The target was an HTH cro/C1-type domain-containing protein, a member of a family named for its helix-turn-helix motif. The site where the starting design sat was a largely hydrophobic patch of helices, edged by a loop with exposed backbone.

The target sequence was: MEEIQLILAKNIKAIREKEKLSLEKVSQLTGVSKTMIGQIERGDSSPTLTTIWKIANGLKVSFTSLINNPQPDTKVVLRNDVQVLSEDNGRYKVYPSFPFQDDRNFEIYTVEIEKEGKLSSEGHKEGTEEFITVFEGELTIEINDCQYTLNSGDSIRFKADRPHSYHNSGRTLTRSSMTIYYPAS

The starting design, a minibinder of 66 residues, was: SLREELEAARDEFRDALEAAFDDPDGTITDLGRILERFNALRPRFAFEVEFEGGRFIVDSREFAAR

All the structures and binding outcomes here came from computation, and none was measured.

At the start, binder G26 and I28 made backbone hydrogen bonds to target L49 and P47. Nearby, binder F21 rested against target L49 and F63, and binder R33 paired with target E2. Each variant was built from the best design so far, the baseline, and compared with it.

The first variant, G54Y, changed the loop between the binder's strands and left predicted binding about the same. Glycine had only grazed target W53, whereas tyrosine lay against target F63 in a shifted pose. The new contact brought no clear gain, and the substitution was not kept.

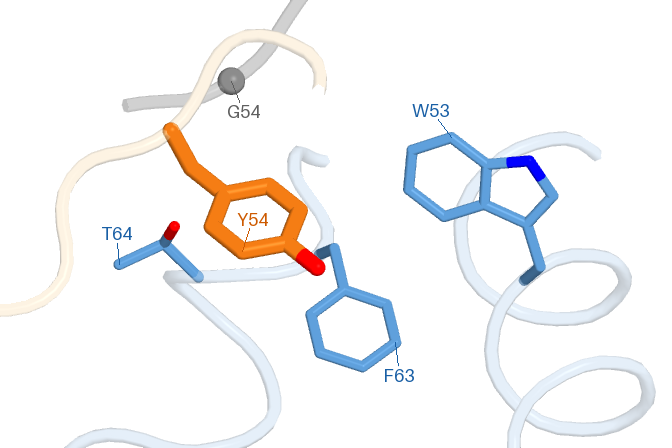
G54Y is shown with target W53, F63 and T64, with the old residue in gray, the new side chain in orange and the target's residues in blue. Each close-up shows one of several predicted models, with close polar atoms joined by dashes; the text follows the consensus of the predictions, so the two can differ.

I28L, at the start of the second helix, was predicted to bind worse. Isoleucine had nestled among target I4, L8, S46, P47 and I52, and with leucine the binder could not be placed reliably. The two side chains are the same size but branch at different carbons, suggesting that this pocket was sensitive to shape.

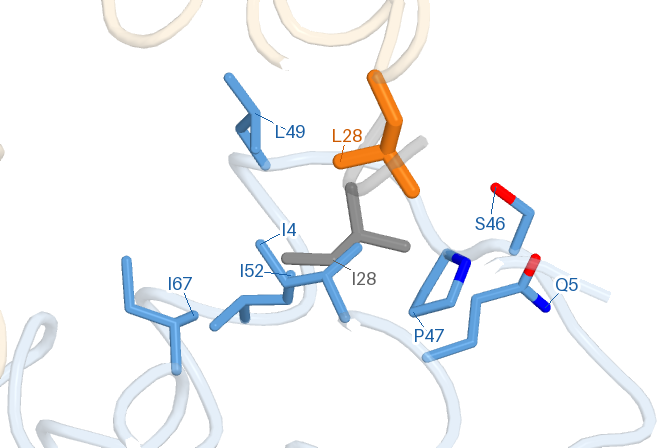
I28L is overlaid on the baseline pose among target I4, S46, P47 and I52.

With R33K, in the same helix, predicted binding was essentially unchanged. The salt bridge to target E2 disappeared, lysine found no lasting partner, and the pose moved. That particular pairing seemed dispensable here, at least with the positive charge preserved. The baseline kept arginine.

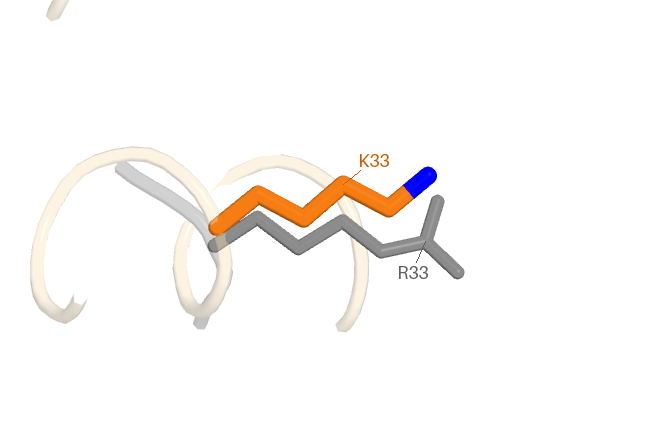
R33K is shown in the new pose, with no target residue near enough to be drawn.

Back in the loop, G54L had a neutral predicted effect. Leucine reached target W53, F63 and T64, far more than glycine had, and in the altered pose binder R66 met target E107 and Y109. However, binder F56 lost its contact with target F63. The gains and the loss may have cancelled, and glycine stayed.

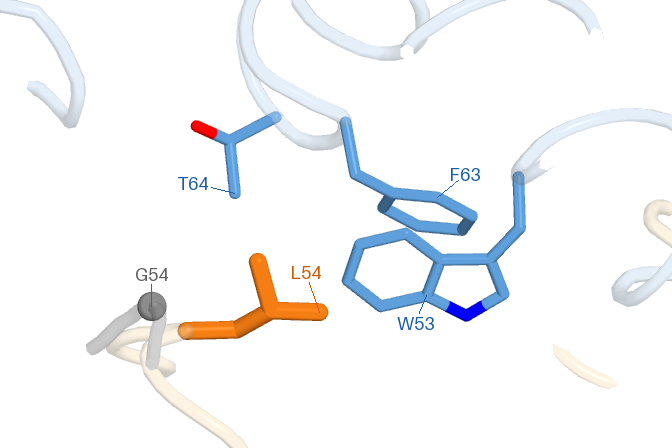
G54L is shown beside target W53, F63 and T64.

T27N, G32M and F56Y came together, and computed binding went down. The original residues had touched target P47, I4 (only lightly) and F63, respectively. The variant gave no trustworthy complex, so the loss could not be assigned to any one substitution.

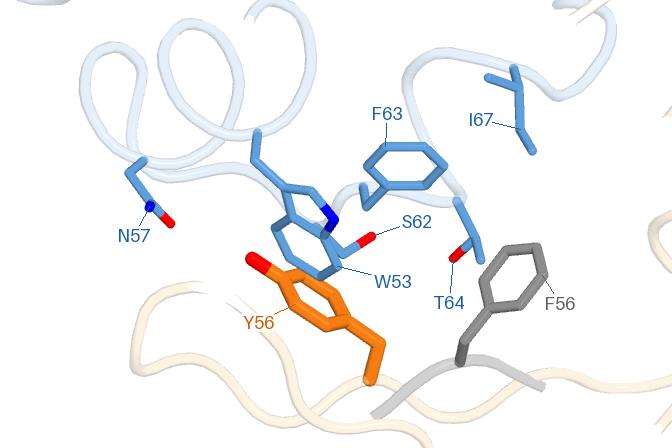
F56Y is overlaid on the baseline pose near target W53, N57, F63 and T64.

F21G, in the first helix, was predicted to bind far worse. The phenyl ring had covered target L49 and F63, and without it no dependable pose emerged. Glycine probably left a hydrophobic gap, and its flexibility may also have loosened the helix.

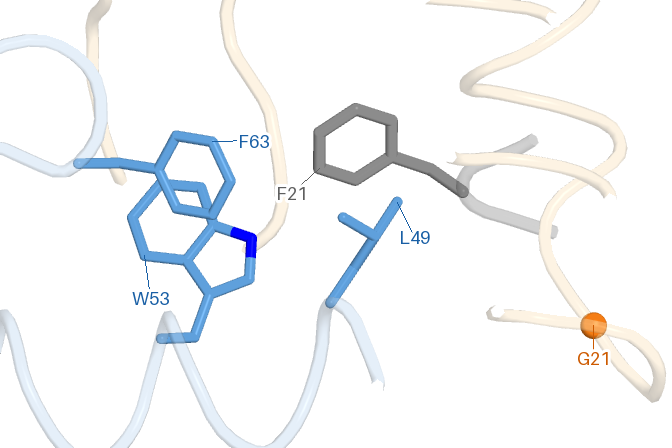
F21G is overlaid on the baseline pose with target L49, W53 and F63.

For F21M, I28M and G32W together, the predicted effect was negative. Flexible methionines replaced the ring on target L49 and F63 and the branched residue beside target P47, while tryptophan added bulk near target I4. Any of these could have spoiled the fit, and the binder's position became uncertain.

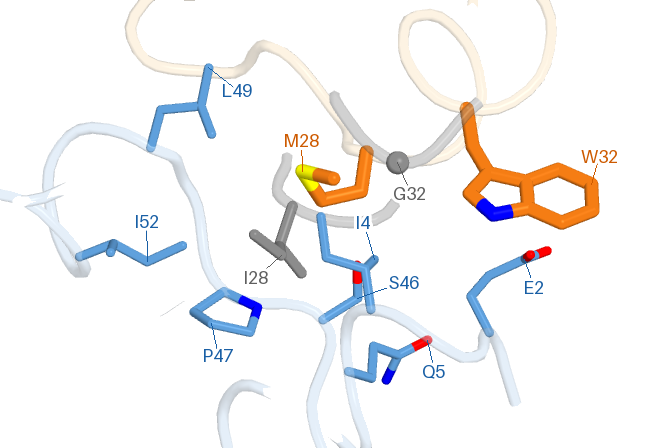
I28M and G32W are overlaid on the baseline pose near target E2, I4, P47 and I52.

R66Q, at the binder's C-terminus, made little difference to predicted binding. Arginine had no stable partner in this baseline, and glutamine merely brushed target K75. Contacts appeared elsewhere, including binder R44 against target P99, but brought no net benefit, so the substitution was dropped.

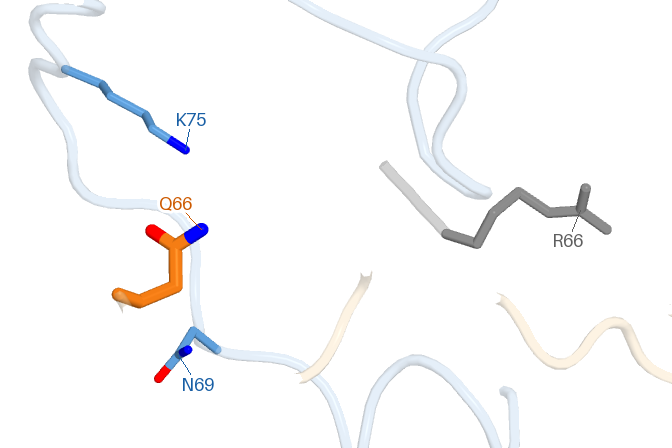
R66Q is shown near target N69 and K75.

Predicted binding was reduced by the combination of P24N, T29Y and A64M. Binder T29 had hydrogen bonded to target Q5 and S46, while P24 only skimmed target T48 and A64 had no regular contact. Losing the small polar threonine was a plausible cause, though it was never tested alone and the variant lacked a reliable pose.

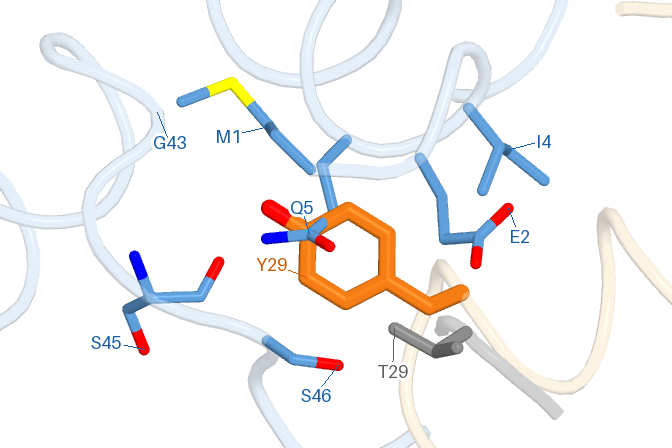
T29Y is overlaid on the baseline pose among target E2, I4, Q5 and S46.

F21N was predicted to bind worse. The aromatic contact with target L49 and F63 gave way to an unsettled complex. A polar amide is a poor partner for those greasy side chains, so this result, like that for glycine, pointed to a need for hydrophobic bulk.

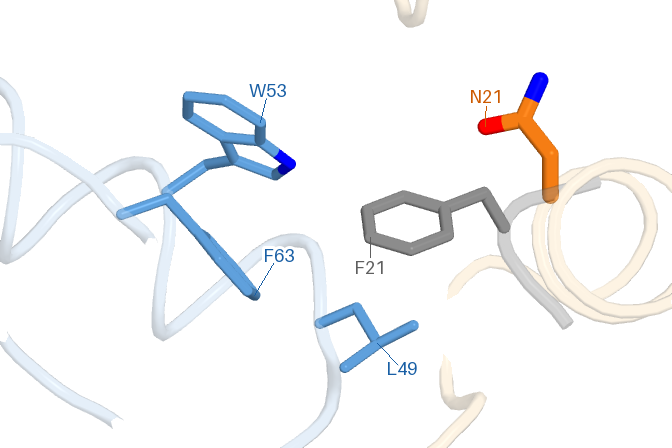
F21N is overlaid on the baseline pose facing target L49, W53 and F63.

With T27F, in the loop between the helices, computed binding fell. Threonine had leaned on target P47, between the two binder residues that bonded to the backbone of target P47 and L49. A large ring may have disturbed that close approach, although the modelled complex was too uncertain to show it.

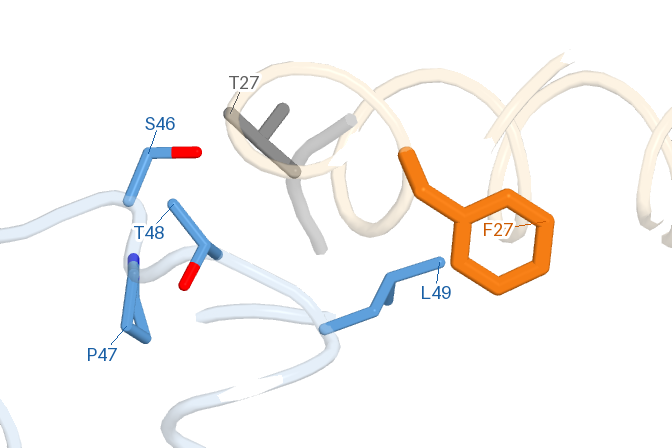
T27F is overlaid on the baseline pose along target S46, P47, T48 and L49.

A20R, I28Q and F63T together had a strongly negative predicted effect. Binder A20 had lain at the edge of target L49, I28 had filled its pocket, and binder F63 had met target N68. No convincing pose remained. Burying a polar glutamine was probably costly, but the other substitutions could have contributed.

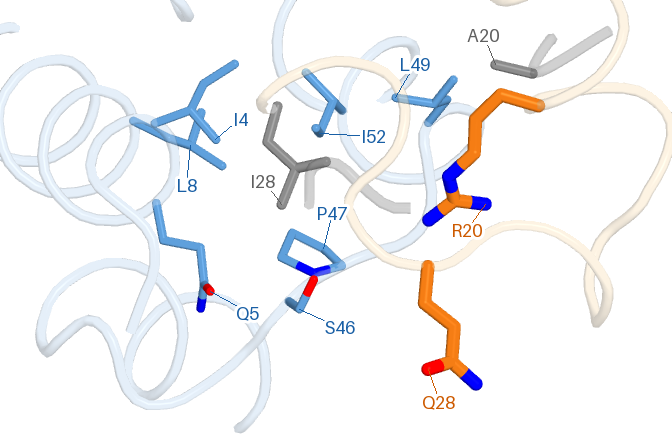
I28Q and A20R are overlaid on the baseline pose near target I4, L8, P47, L49 and I52.

F56S, in the second strand, improved predicted binding and became the new baseline. Phenylalanine had pressed against target F63, whereas serine made only glancing contact with target W53, and the binder repositioned. The local contacts did not explain the gain, though removing the ring may have let the binder settle more comfortably.

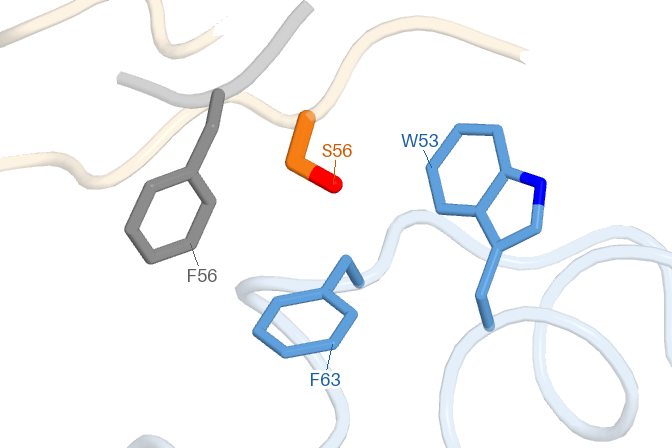
F56S is shown with target W53 and F63.

On that baseline, F51H in the first strand was predicted to bind worse. Phenylalanine had rested on target W53, but histidine held no persistent contact once the pose shifted. Losing the packing against that tryptophan was the likely cost.

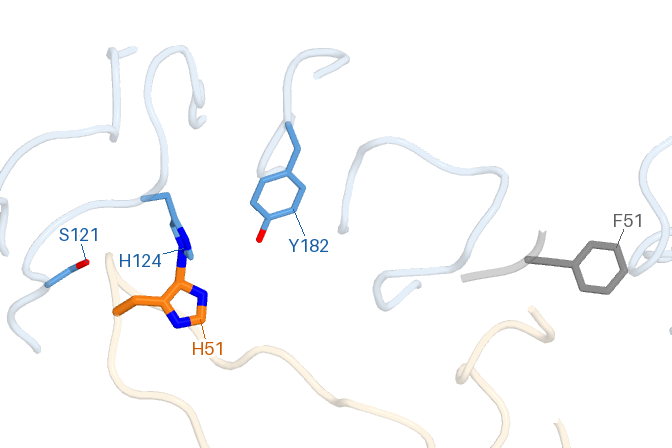
F51H is shown in the new pose with target S121, H124 and Y182.

With F51Q, E52I and G53D, computed binding went up, and all three were carried forward. Unlike histidine, binder Q51 stayed against target W53, and it added a hydrogen bond to target N57. Binder position 52 had no steady contact before or after, and position 53 lost a backbone hydrogen bond to target W53. In the shifted pose, binder V49 and S56 engaged that tryptophan, and binder P43 reached target Q83. Glutamine can both pack and hydrogen bond, which may have suited this spot, but the credit belonged to the set.

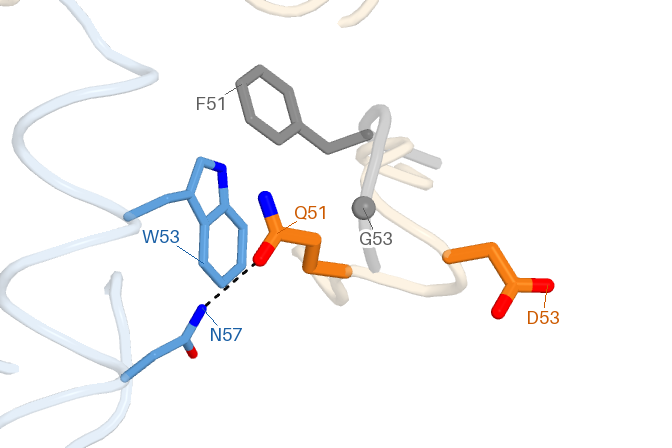
F51Q and G53D are shown beside target W53 and N57.

R33M sharply reduced predicted binding. Arginine had formed the salt bridge to target E2, and the uncharged methionine left the binder without a credible placement. Since lysine had been tolerated without a steady bridge, positive charge near this acidic stretch of the target may have mattered more than the exact pairing, although the two variants had different baselines.

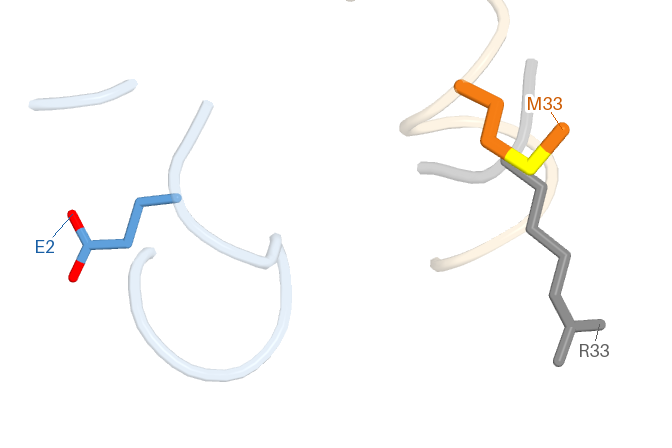
R33M is shown next to target E2.

I28V was predicted to bind better and joined the baseline. Valine retained the contacts with target I4, L8, S46, P47 and I52, along with the backbone hydrogen bond. Farther away, binder P43 gained packing against target P96 and P99, and binder R44 bonded to the backbone of target S86. Valine shares the beta branch of isoleucine, which leucine, methionine and glutamine lack, so it may have preserved the fit while its smaller size allowed adjustment elsewhere.

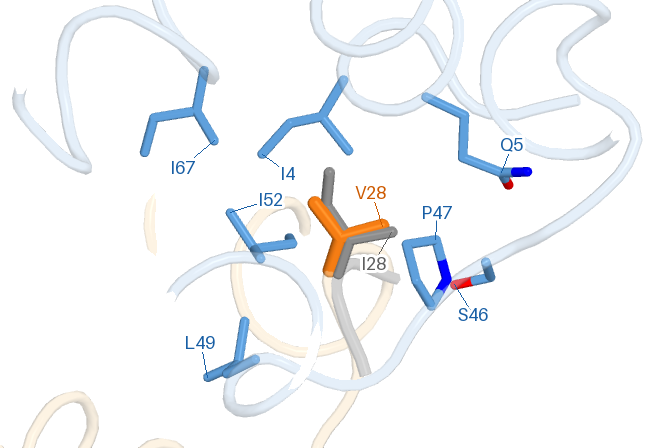
I28V is shown among target I4, S46, P47 and I52.

When A40E, E48Q and R66H were combined, computed binding dropped steeply. Binder A40 had just reached target Q83, and E48 had lain against target F100. Binder R66, initially unengaged, by now had a salt bridge to target E87 and contacts with target L119 and S121. The variant could not be positioned with confidence. Losing that arginine was a reasonable suspect, though its effect was not isolated.

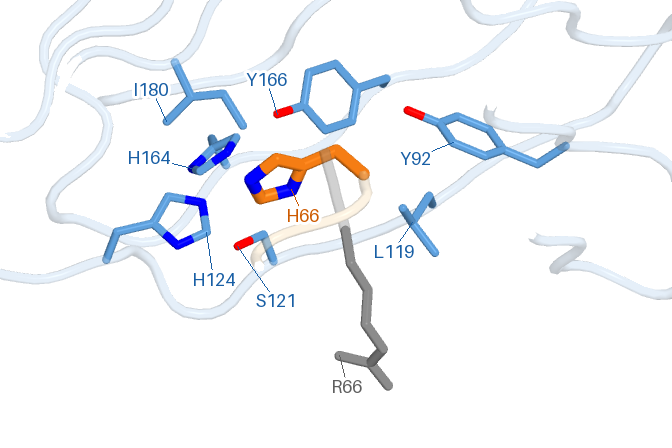
R66H is shown near target Y92, L119, S121 and H124.

The best design overall carried I28V, F51Q, E52I, G53D and F56S, and was predicted to bind far better than the start, with a confidently modelled interface. Its sequence was: SLREELEAARDEFRDALEAAFDDPDGTVTDLGRILERFNALRPRFAFEVEQIDGRSIVDSREFAAR

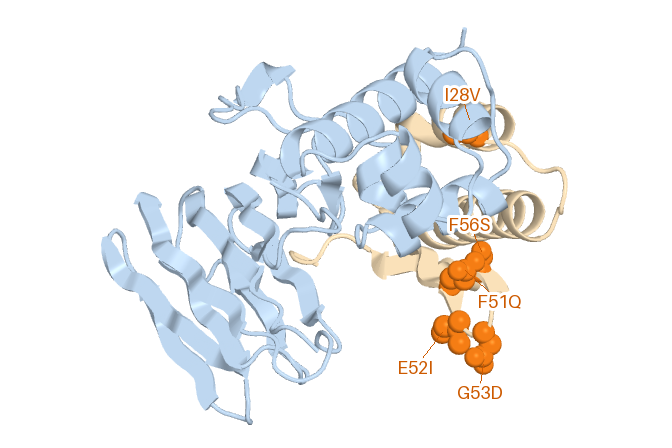
The whole final complex is shown with the target in pale blue, the binder in pale orange and the substituted side chains as orange spheres.

Taken together, the predictions favored a closely fitted anchor on the target's helical patch. This meant a large hydrophobic side chain at binder position 21 against target L49 and F63, a beta-branched hydrophobic residue at 28, preferably valine, and backbone hydrogen bonds to target P47 and L49. Around the anchor, they favored keeping threonine at binder position 27, probably also at 29, and a positive charge at 33.

Near target W53 and N57, the preferred design had a small serine at binder position 56 and, as part of a joint change, glutamine at 51. It also extended onto the target's strands and loops through binder P43, R44, R61 and the tail ending in R66, with those arginines meeting target E87 and E107.

The predictions gave no reward for extra bulk at binder position 54. They argued against glycine or a small polar residue at 21, a bulky ring at 27, leucine at 28, histidine at 51 and loss of the charge at 33.